Editing a minibinder against a DUF7673 protein

The target is a DUF7673 domain-containing protein from Hyphomicrobiales.

Target sequence: MDETTRAAFERLLTIARSDTGQSRRVADFILAWWNAMDLGGFDIADLFAVDEAIARDMATVFAYVASRPVAEYPEAYRTEIEDVIQQWRPDVWAKATEAV

Starting binder sequence: MSLSMYFRKMMILSLLRKIAEDPLMPREELIEQLKEYRKKYEENVKERLKEDGMPEMVEDELEAFDLAVKEVLKEHEEKKKKYKKKKKKQ

Here is the predicted structure of the unmutated complex.
Amino acid sequence: MDETTRAAFERLLTIARSDTGQSRRVADFILAWWNAMDLGGFDIADLFAVDEAIARDMATVFAYVASRPVAEYPEAYRTEIEDVIQQWRPDVWAKATEAV
Amino acid sequence: MSLSMYFRKMMILSLLRKIAEDPLMPREELIEQLKEYRKKYEENVKERLKEDGMPEMVEDELEAFDLAVKEVLKEHEEKKKKYKKKKKKQ
Repeated sequence: MDETTRAAFERLLTIARSDTGQSRRVADFILAWWNAMDLGGFDIADLFAVDEAIARDMATVFAYVASRPVAEYPEAYRTEIEDVIQQWRPDVWAKATEAV
Repeated sequence: MSLSMYFRKMMILSLLRKIAEDPLMPREELIEQLKEYRKKYEENVKERLKEDGMPEMVEDELEAFDLAVKEVLKEHEEKKKKYKKKKKKQ
């Protein structure tokens, strides 16, 4: 991941880990990349419901993902992303805890 | 299985389910596609995690991939059986 994309993703991850009105929409974006099947997809209309800077960072990350020839995930941020799952998908988190 | 391995497997399984979504794909063809993908995935994840300064994570990611392969092959066989039952009722 190039530095421009990494910086955009880290800004989004910081927002998703906070508790603001836009944090849920940013979490939806990150989790849709991680595992949309189990964590839910991203509604493109939410681009109209976030700040322009946030939407531009989403576009940067999406362009990176679209350019990958093999499935690629931000595994280095797994701990932070799992915190996002716990915060915004508590039912999935609870089910995982019971399964182990 | 640890909670971390559970989430690792779940993420990879969601990817493999896309490859295995056609219940009419022959099992041998599915196995070959998963083997080819495993090779590409391993090369890519080794490079990515080395670049990210976390090469020690590679072994766990590949273990999760292999667990997900086992599960997706089981799911595909079950889907094939359900598809055949549904066709007989129609």

Every structure and outcome here comes from computed models and their comparison, not from measurement.

Round 1. The binder receives S4→D in helix 1 and R48→I in helix 2, and computed binding goes down. Isoleucine still touches target E72 but loses arginine's salt bridges to target E72 and E75, while D4 brings a negative charge near target E82. Either change could account for the loss.

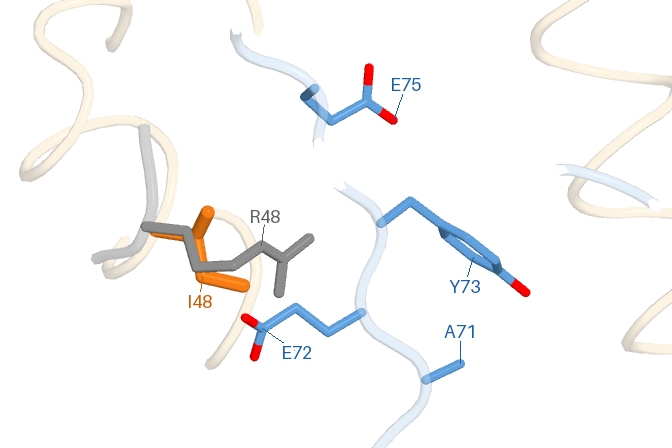
R48→I near target E72, Y73 and E75, with the old side chain gray, the new one orange and target residues blue. In every panel, a dashed line is a polar contact in that particular model; some don't hold up in repeat predictions, and the text doesn't count them.

Round 2. With D52→Y in helix 2 of the starting design, predicted affinity decreases sharply. Aspartate forms a salt bridge with target R6; tyrosine lies against target R6, A76 and Y77 without pairing charges. Binder Y37 also loses its hydrogen bond to the backbone of target A71, suggesting that the bulky ring disturbs the wider fit.

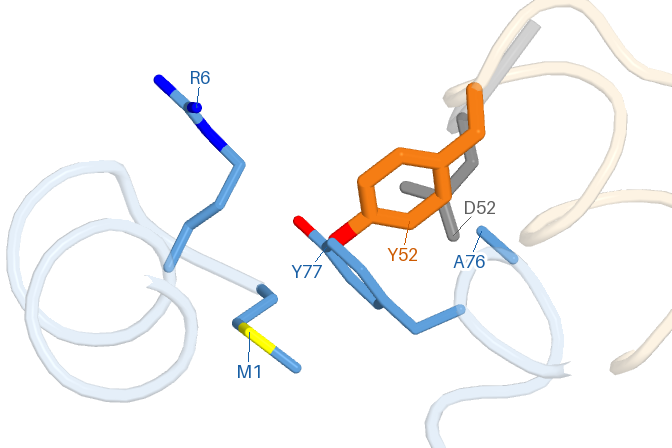
D52→Y beside target R6, A76 and Y77.

Round 3. L49→M, in helix 2, is predicted to be harmful. Leucine only grazes target E75 and A76, whereas methionine settles against E75, and binder M57 loses its contact there. One contact replaces another, which does not clearly explain the decline.

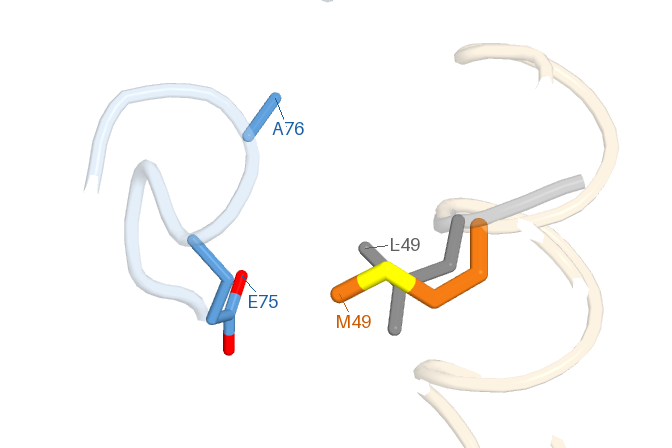
L49→M beside target E75 and A76.

Round 4. Helix 3 takes E61→I, and the modelled interaction gets stronger. Glutamate pairs with target R78 but sits near the like charge of target E75. Isoleucine gives up the pair and keeps touching E75, so relief of repulsion plausibly outweighs the lost bridge. Binder S4 and N44 also gain hydrogen bonds to target E82 and E72, respectively. This variant becomes the working design.

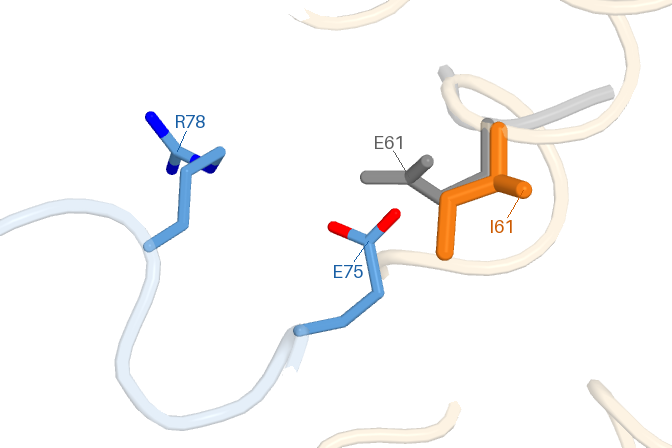
E61→I beside target E75 and R78.

Round 5. M10→Q and M11→R enter helix 1 together, and predicted affinity decreases. Q10 gains a hydrogen bond to target D38 but loses a backbone hydrogen bond with target N35. R11 stays against target W34 and Y73 and adds a salt bridge to E75. However, binder S4, F7 and L15 each lose contact, so the new polar links may come at the expense of the helix's seating.

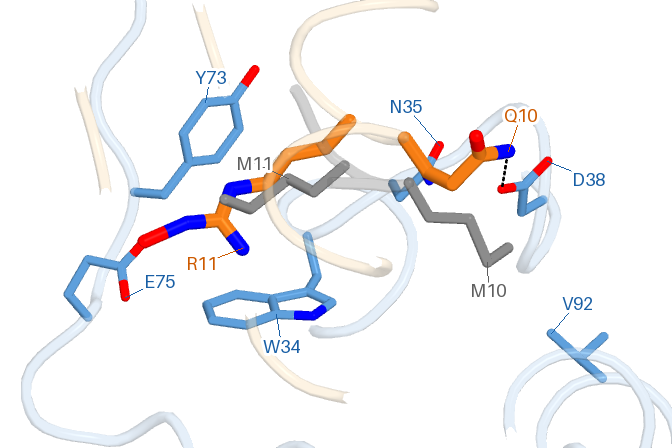
M10→Q and M11→R among target W34, N35, D38, Y73 and E75.

Round 6. When Y6→F in helix 1 is combined with the reversal I61→E, computed binding goes down steeply. Phenylalanine keeps tyrosine's contacts with target A96, A99 and V100, while E61 again approaches the negative charge of target E75. Round 4 suggests that the reversal contributes; the cost of removing the tyrosine hydroxyl is not isolated.

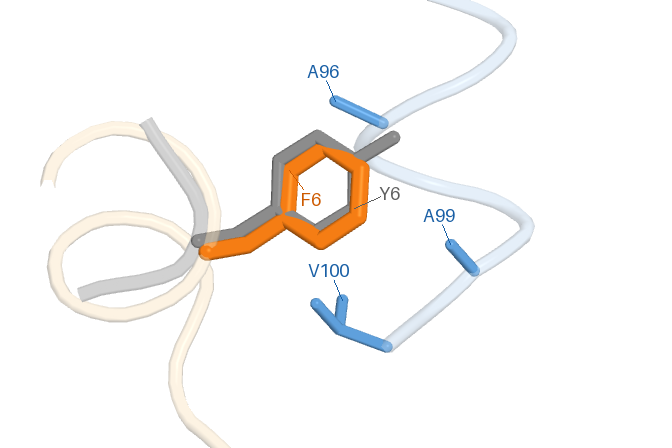
Y6→F beside target A96, A99 and V100.

Round 7. L3→N, near the start of helix 1, is predicted to be very harmful. Leucine rests on a nonpolar patch formed by target W93, A96 and V100. The variant cannot be placed reliably, so its contacts are unknown, but a polar amide probably suits that patch poorly.

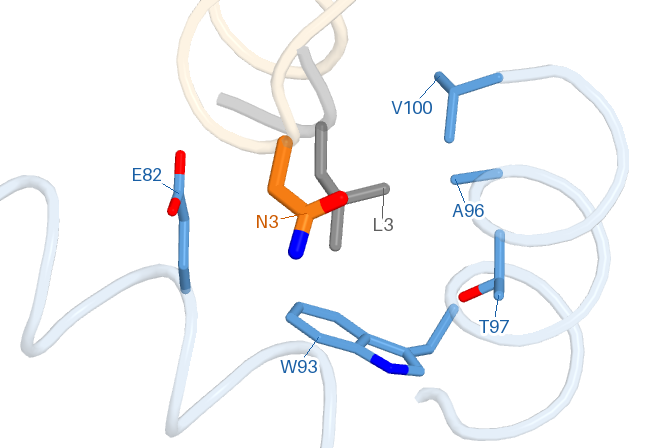
L3→N laid onto the earlier design's pose, near target W93, A96 and V100.

Round 8. After F7→I in helix 1, the modelled interaction gets much weaker. The phenylalanine ring spans target E82, I85, W93 and A96, and no dependable arrangement emerges for the variant. A shorter side chain that branches near the backbone may be unable to fill the same space.

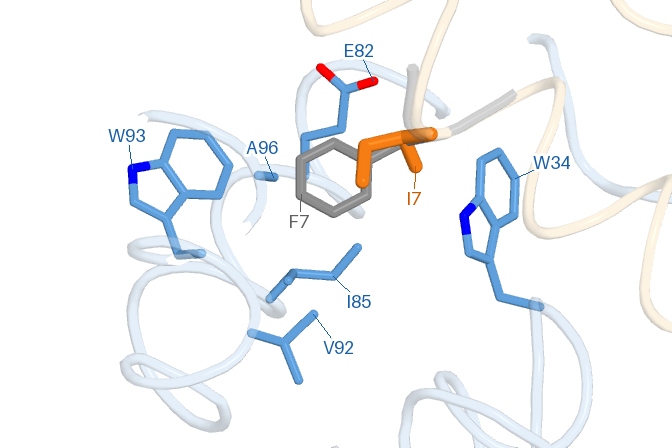
F7→I laid onto the earlier design's pose, near target E82, I85, W93 and A96.

Round 9. The edit is R8→K in helix 1, and predicted affinity decreases greatly. Arginine forms a salt bridge with target E75 while lying near the positive target R78. Lysine retains the charge, yet the binder's placement becomes uncertain. The contacts do not explain so large an effect.

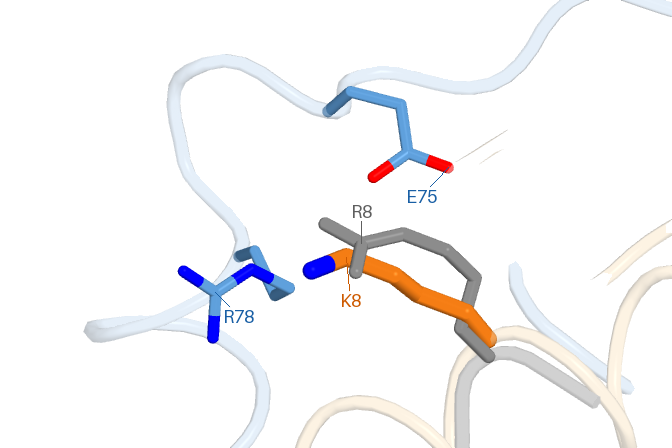
R8→K laid onto the earlier design's pose, near target E75 and R78.

Round 10. With F7→L and L15→I, both in helix 1, computed binding goes down. I15 preserves the contact with target A71, but L7 retains only target W93 from the ring's former partners. Together with round 8, this points to a preference for the broad aromatic ring, although L15→I may share the cost.

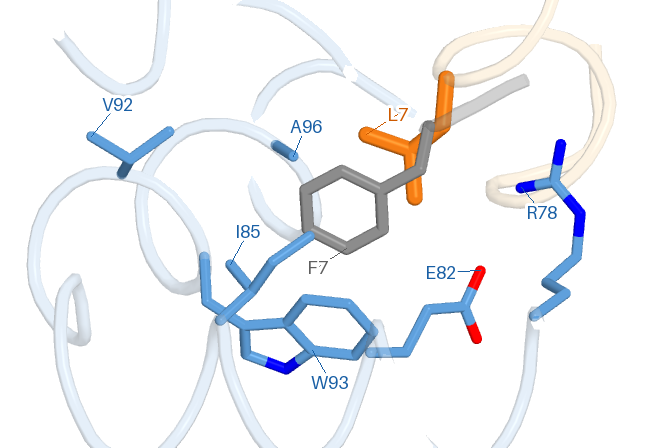
F7→L among target E82, I85, W93 and A96.

Round 11. M57→E is made in helix 3, and predicted affinity increases. Methionine lies against target E75; glutamate instead forms a salt bridge with target R78. This restores the kind of pairing surrendered in round 4, apparently from a position less exposed to repulsion by E75. The edit joins I61 in the working design.

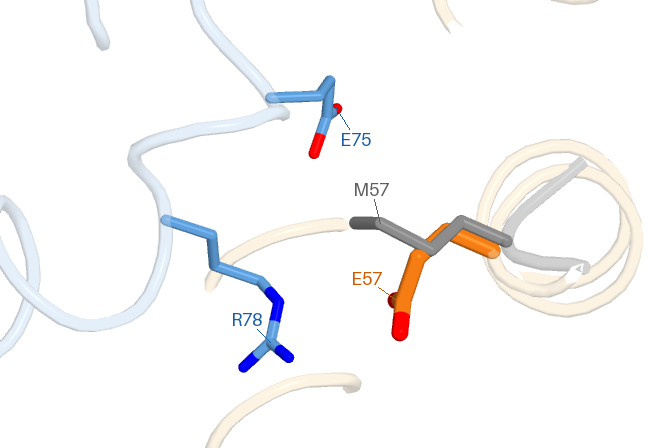
M57→E beside target E75 and R78.

Round 12. S14→N in helix 1 and N44→K in helix 2 make the modelled interaction much weaker. The new residues still touch target M37 and V70, respectively, but the hydrogen bonds from S14 to target N35 and from N44 to target E72 disappear. Such bonds depend on reach and direction, which longer side chains may fail to match. Neither edit is tested alone.

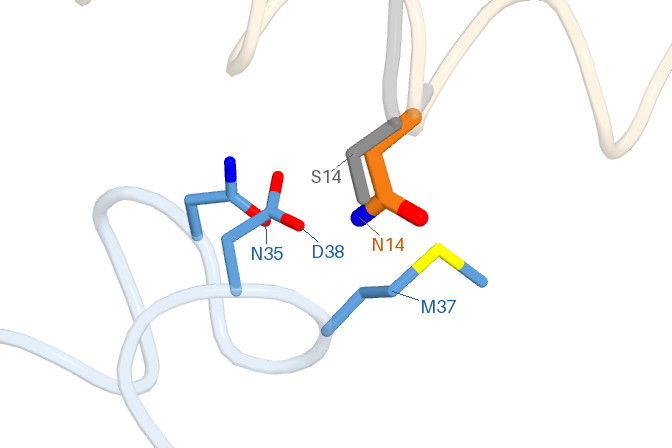
S14→N beside target N35, M37 and D38.

Round 13. Helix 1 takes R8→E and M11→Q, and computed binding goes up. E8 turns a like-charge encounter with target R78 into a salt bridge. Q11 keeps methionine's packing against target W34 and Y73 and adds a hydrogen bond to the W34 backbone. Binder R48 takes over the bridge to target E75 and bonds to the backbone of target Y73. Either edit may contribute, and both enter the working design.

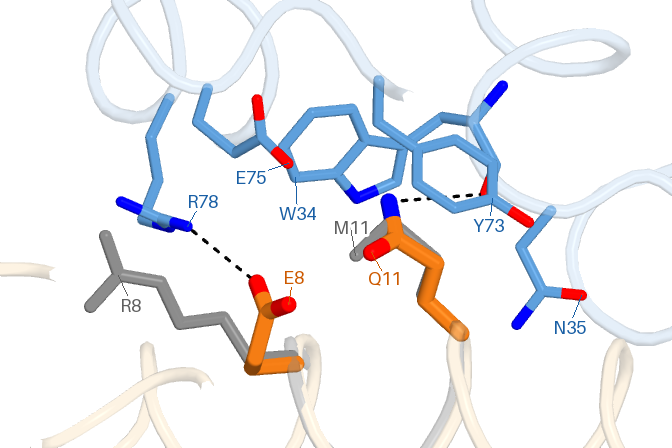
R8→E and M11→Q among target W34, Y73, E75 and R78.

Round 14. M10→L in helix 1 and V69→A in helix 3 are together predicted to be harmless, though they bring no gain. Leucine preserves the backbone hydrogen bond with target N35 and the packing against D38, although binder S14 loses touch with target M37. Binder position 69 makes no lasting target contact in either form. The edits are not kept.

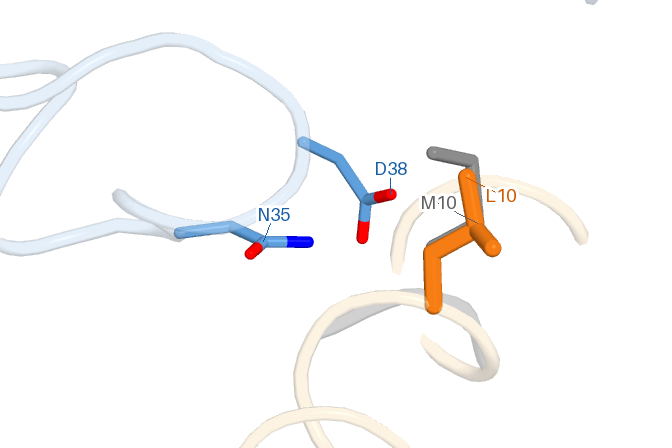
M10→L beside target N35 and D38.

Round 15. E32→K in helix 2 leaves predicted affinity essentially unchanged. Neither side chain consistently reaches the target, which probably explains why reversing the charge matters so little. The working design retains E32.

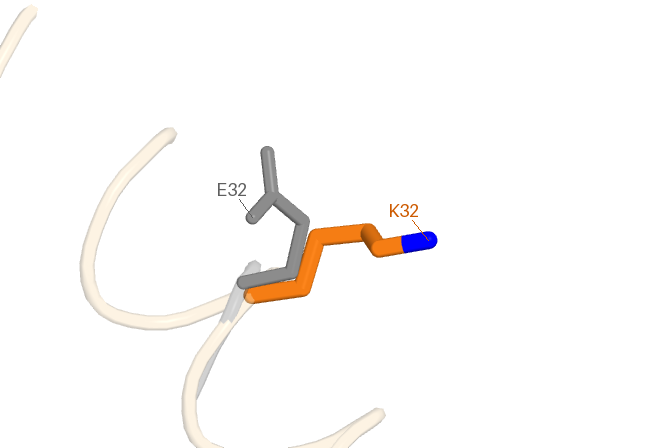
E32→K, with no target residue close enough to be drawn.

Round 16. With K40→R and Y41→T in helix 2, computed binding goes down sharply. Lysine only brushes target V70, whereas arginine rests against it and bonds to the backbone of target P69. Threonine loses tyrosine's light contacts with target V70, A71, Y73 and E75. The ring may matter more than those contacts suggest, but the paired edits leave the cause unresolved.

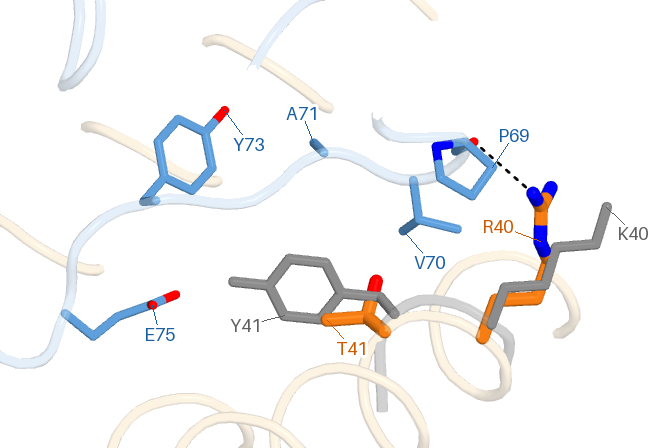
K40→R and Y41→T near target P69, V70, A71, Y73 and E75.

The best design is that of round 13, carrying R8→E, M11→Q, M57→E and E61→I. Its predicted binding is far stronger than that of the starting design, and its interface is modelled with confidence.

Final binder sequence: MSLSMYFEKMQILSLLRKIAEDPLMPREELIEQLKEYRKKYEENVKERLKEDGMPEEVEDILEAFDLAVKEVLKEHEEKKKKYKKKKKKQ

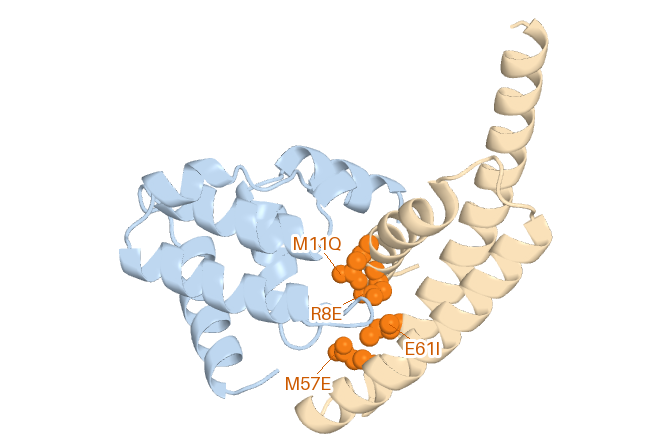
The final complex, with the target pale blue, the binder pale orange and side chains that differ from the start as orange spheres.

The predictions favor a binder whose first helix lays L3, Y6 and F7 over the target's nonpolar surface around I85, W93, A96 and V100, with a hydrophobic residue at position 3 and an aromatic ring at 7. Further along, binder position 10 accepts methionine or leucine, while the neutral polar Q11 and S14 supply hydrogen bonds to target W34 and N35. In helix 2, the favored design holds the target loop from V70 to A76 through Y37, N44, the positive R48 and D52. Around target E75 and R78, charge placement appears important: glutamates at binder positions 8 and 57 pair with R78, while position 61, beside E75, does better as a nonpolar isoleucine.

The models disfavor asparagine at binder position 3, isoleucine at 7, lysine at 8, methionine at 49, tyrosine at 52 and glutamate at 61. On the weaker evidence of paired edits, they also favor keeping S4, S14, K40, Y41, N44 and R48, and avoiding Q10 combined with R11.